# Mutating a minibinder against a bacterial thioesterase-like protein

The target is a bacterial fluoroacetyl-CoA-specific thioesterase-like domain-containing protein, possibly just one domain of it.

Target sequence: MLKEGMSLTLEKIVNENETAAKIASGALNVFATPILIAFMENASFELVQKELPAGETTVGISVDIKHLKANLVGDKIKCVSVLEKIDGKKLDFSVKVYHGDTLVGEGKHGRFIVNEEKFLSKLKG

Starting binder: DPDLDRAYRMYVLFYALLRRLTRALAPVAATDDYIAEVRARPAPDPADPSKVRASLTYRIIRRQ

None of these binders was made or tested; all structures and binding effects are predictions.

## T to Y at position 31

Q: Binder loop residue T31 grazes the target's L28 and A70. Should the tyrosine mutant be considered a gain-of-binding variant?

A: No, it is predicted to lose binding, so the starting design remains the parent. The mutant cannot be placed reliably on the target; perhaps the ring is too bulky here.

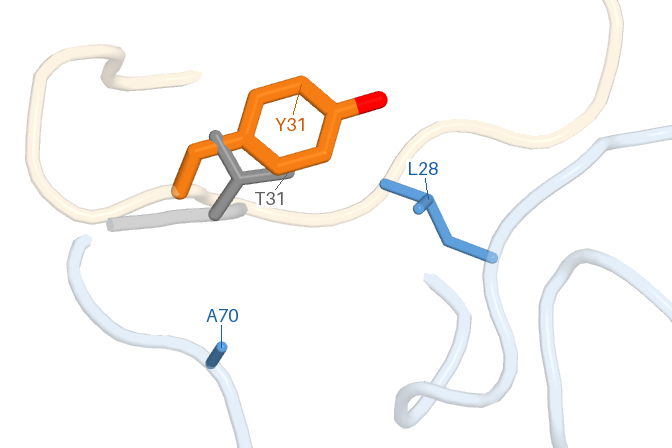
T to Y at position 31, with the old side chain gray, the new one orange, and target residues L28 and A70 blue. Dashes in these pictures mark polar contacts in a single prediction; the text counts only contacts that most of the models share.

## F to M at position 14, T to M at 22, V to W at 28

Q: On the binder's helix, F14 rests against target E41 and G60 through V63, and T22 against target P34. Binder loop residue V28 hydrogen-bonds to target T33. Is substituting two methionines and a tryptophan harmful or helpful?

A: Harmful, by prediction, and the parent stays. No trustworthy bound structure emerges, and no single mutation can be blamed.

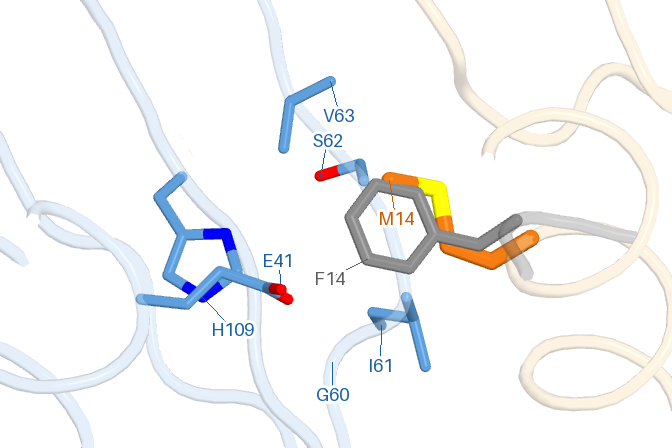
F to M at position 14, with target E41, G60 through V63, and H109.

## Y to R at position 15

Q: Binder helix residue Y15 makes no consistent target contact. Might the arginine mutant be expected to bind more poorly?

A: No; it is expected to bind better and becomes the parent. R15 forms a salt bridge with target E41, so the gain probably comes from giving an idle position a complementary charge.

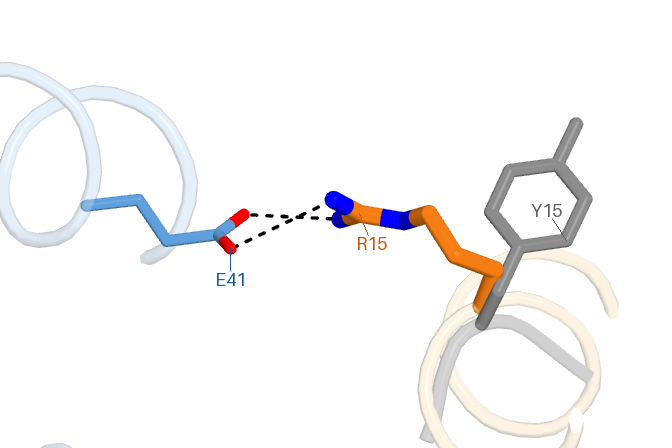
Y to R at position 15, with target E41.

## P to K at position 42

Q: P42, on the binder's strand, only brushes target I61. Would lysine be a gain or a loss for binding?

A: Neither one, as modelled, and the parent is kept. K42 finds no steady partner, so its charge seems to add nothing.

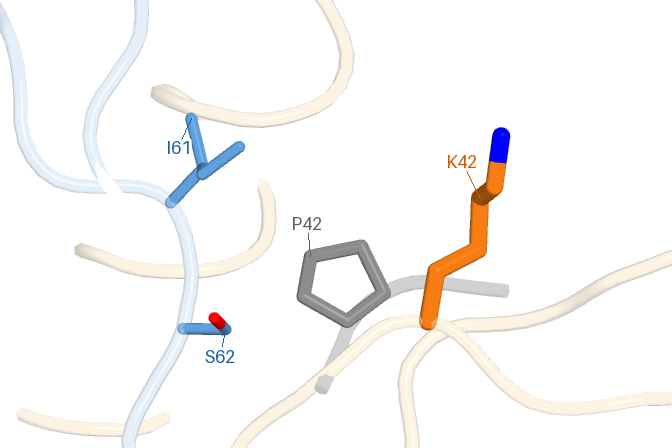
P to K at position 42, with target I61 and S62.

## A to P at position 30

Q: Binder loop residue A30 lies against target H67, L68 and K69. Does proline leave binding better or worse than the parent's?

A: Better in the prediction, and P30 is carried forward. It touches the same residues, while binder A29 loses a hydrogen bond to target T33. The contacts do not explain the gain, though a somewhat larger nonpolar residue may fit more snugly.

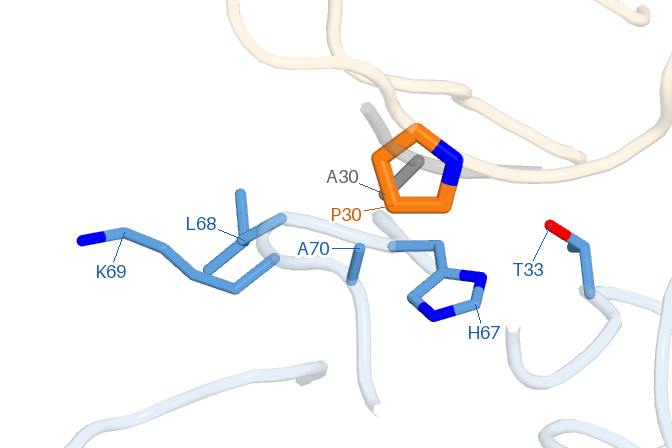
A to P at position 30, with target T33 and H67 through A70.

## P to A at position 42

Q: Binder P42 still only skims target I61. Should the alanine mutant count as a gain-of-binding variant?

A: Yes, it gains predicted binding and becomes the parent. A42 hydrogen-bonds to target I61, backbone to backbone, extending the pairing between strands. Proline lacks a backbone NH for such pairing. Lysine has one yet brings no gain, so alanine's small, uncharged side chain may matter too.

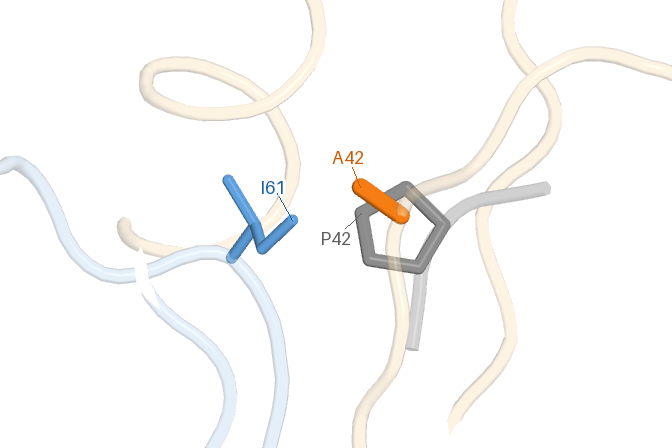
P to A at position 42, with target I61.

## F to L at position 14

Q: Binder F14 covers G60, I61, S62 and V63 on the target's strand. Is leucine harmful or helpful?

A: Very harmful, by prediction, so F14 stays. L14 no longer reaches target V63, and binder M10 loses touch with target F112. The broad aromatic ring probably fills this space as leucine cannot.

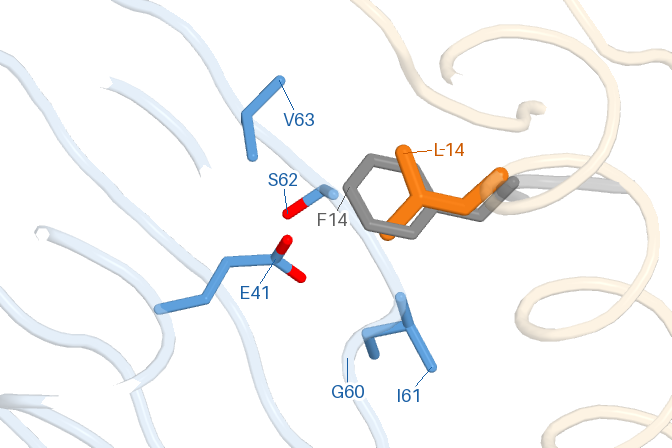
F to L at position 14, with target E41 and G60 through V63.

## P to L at position 30

Q: Binder P30 sits against target H67, L68 and K69. Might the leucine mutant bind more poorly?

A: No; similar binding is expected, and P30 stays. L30 touches only target H67, but binder A26, A29 and D32 pick up contacts with target A24, L28 and A70, perhaps offsetting losses here and elsewhere. Proline's rigidity therefore seems dispensable.

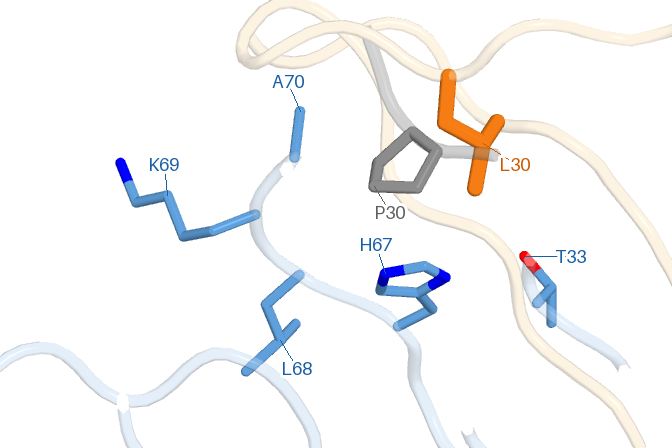
P to L at position 30, with target T33 and H67 through A70.

## F to L at position 14, V to T at 28, A to R at 36

Q: Binder F14 covers target G60 through V63, binder V28 meets target T33 and P34, and binder A36 pairs backbones with target H67. Would leucine, threonine and arginine together be a gain or a loss?

A: A large predicted loss, leaving the parent unchanged. L14 loses target V63, T28 has no stable contact, and R36 keeps the backbone bond. Since L14 alone is very damaging, the other mutations cannot be judged.

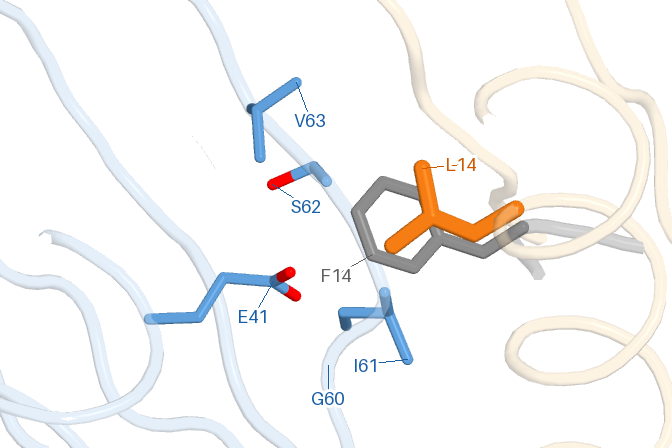
F to L at position 14, with target E41 and G60 through V63.

## A to W at position 36

Q: Binder strand residue A36 shares a backbone hydrogen bond with target H67. Does tryptophan leave binding better or worse?

A: Worse, as computed, so it is dropped. The bond survives, but binder L18 and V38 both lose contact with target I37. The large ring may nudge the binder out of position.

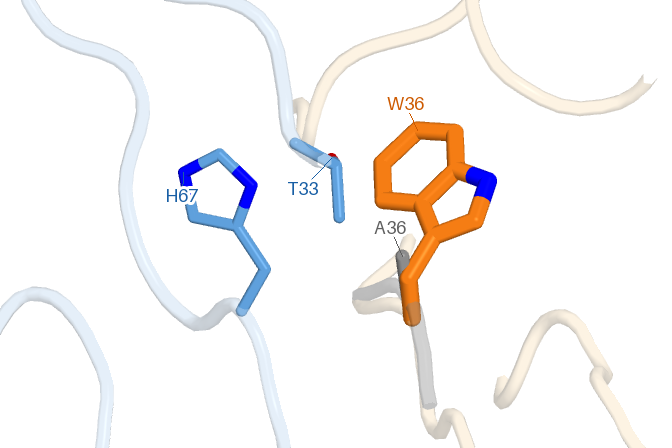
A to W at position 36, with target T33 and H67.

## Y to S at position 11

Q: Binder helix residue Y11 leans on target V59 and F119. Should the serine mutant be considered a gain-of-binding variant?

A: No, the predicted effect is neutral, and Y11 stays. S11 touches both residues too, suggesting that the ring is not essential.

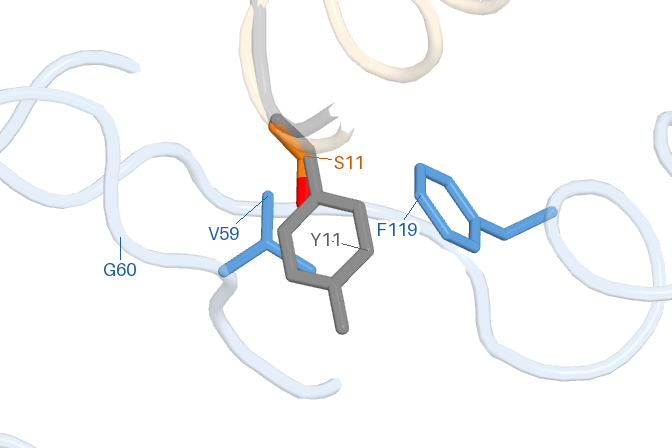
Y to S at position 11, with target V59, G60 and F119.

## D to Y at position 5

Q: Binder helix residue D5 forms a salt bridge with target K122. Is tyrosine harmful or helpful?

A: Neither, by prediction, and D5 stays. Y5 lies against that lysine, while binder Y8 loses target F119. The new packing may roughly repay what is lost.

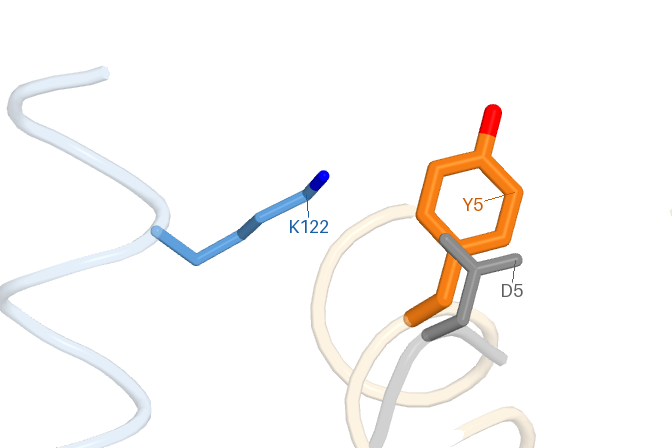
D to Y at position 5, with target K122.

## M to A at position 10, P to A at 30, A to P at 42

Q: Binder helix residue M10 touches target I61 and F112, binder P30 meets target H67 through K69, and binder A42 bonds to target I61. Might this triple mutant bind more poorly?

A: Yes, much poorer binding is expected, and the parent stands. A10 loses target F112, A30 keeps the same partners, and P42 forfeits the backbone bond. Undoing two favorable mutations probably contributes; the share due to A10 is unknown.

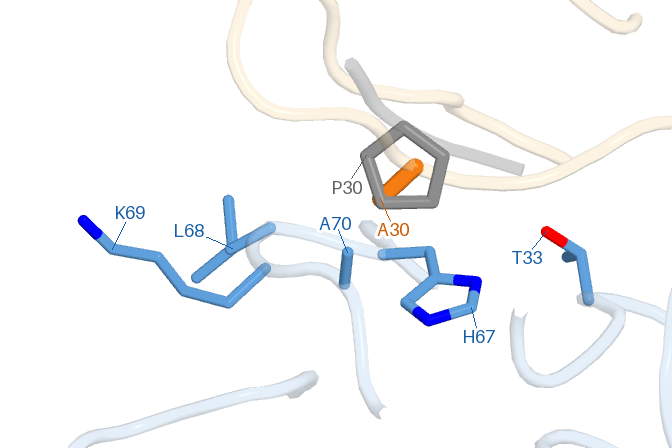
P to A at position 30, with target T33 and H67 through A70.

## L to M at position 4

Q: Binder helix residue L4 nestles against target K118 and F119. Would methionine be a gain or a loss?

A: Neither one, as modelled, so L4 remains. M4 touches target V114, N115 and K118, and binder D1 gains a salt bridge to that lysine. This looks like an even trade of contacts.

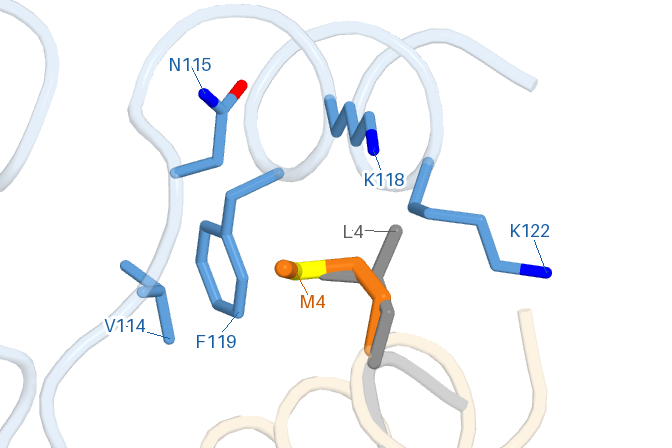
L to M at position 4, with target V114, N115, K118, F119 and K122.

## A to I at position 36

Q: Binder A36 pairs its backbone with target H67. Does isoleucine leave binding better or worse than the parent's?

A: Better in the prediction, and I36 is carried forward. The backbone bond persists and binder A26 gains target I23, although binder L18 loses target I37 and binder V28 loses a hydrogen bond to target T33. These contacts give no clear explanation. Isoleucine's beta-branched shape may steady the strand without tryptophan's bulk.

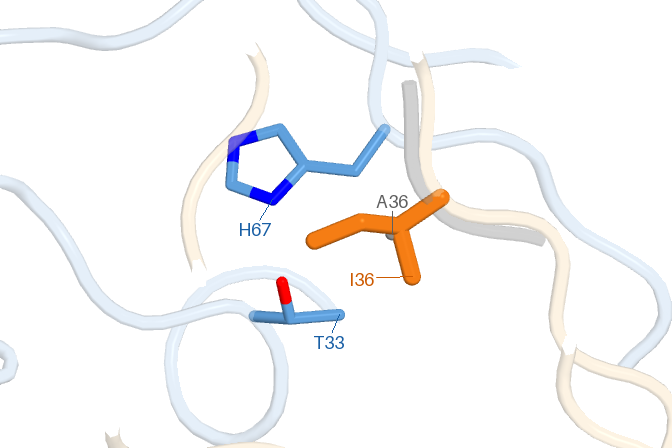
A to I at position 36, with target T33 and H67.

## D to E at position 3, Y to V at 8, L to V at 21

Q: Along the binder's helix, D3 grazes target F112, Y8 contacts target F119, K122 and L123, and L21 brushes target I37. Should this triple mutant count as a gain-of-binding variant?

A: Yes, it gains predicted binding, and all three mutations are kept. E3 lies against target F112 and forms a salt bridge with target K89. Both valines keep their predecessors' partners, and binder L18 regains target I37. Glutamate's longer reach may help, but none of these mutations is tried alone.

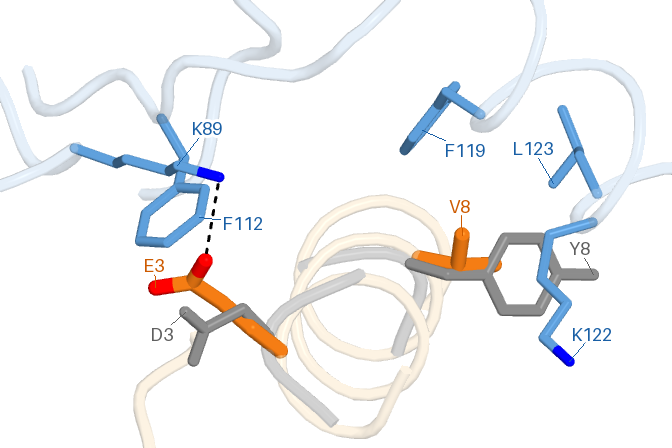
Y to V at position 8 and D to E at position 3, with target K89, F112, F119, K122 and L123.

## What this target wants from a binder

The best design carries E3, V8, R15, V21, P30, I36 and A42, and is predicted to bind far better than the start.

Final binder: DPELDRAVRMYVLFRALLRRVTRALAPVAPTDDYIIEVRARAAPDPADPSKVRASLTYRIIRRQ

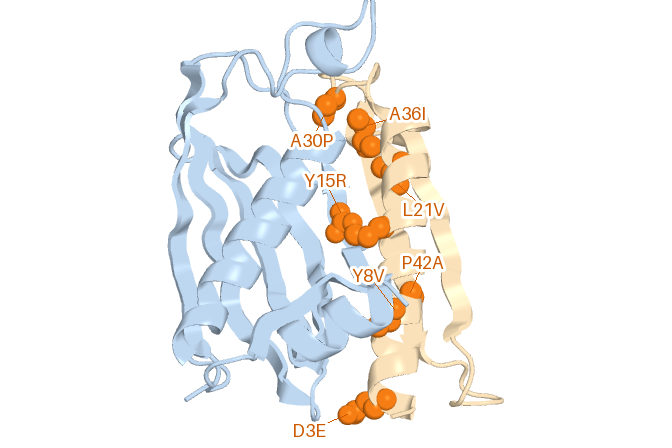
The final complex, with the target pale blue, the binder pale orange, and side chains that differ from the start as orange spheres.

The predictions favor a binder strand whose positions 36, 38, 40 and 42 pair backbones with target H67, I65, V63 and I61, with beta-branched isoleucine at 36 and small alanine at 42. On the binder's helix, they favor aromatic F14 over the target's strand and positive R15 beside target E41. E3, near target K89, is favored together with V8 and V21. Binder loop position 30 suits proline or leucine, while positions 4, 5 and 11 tolerate the substitutions tried.

The predictions argue against leucine at binder position 14, tyrosine at 31, tryptophan at 36, and proline or lysine in place of alanine at 42.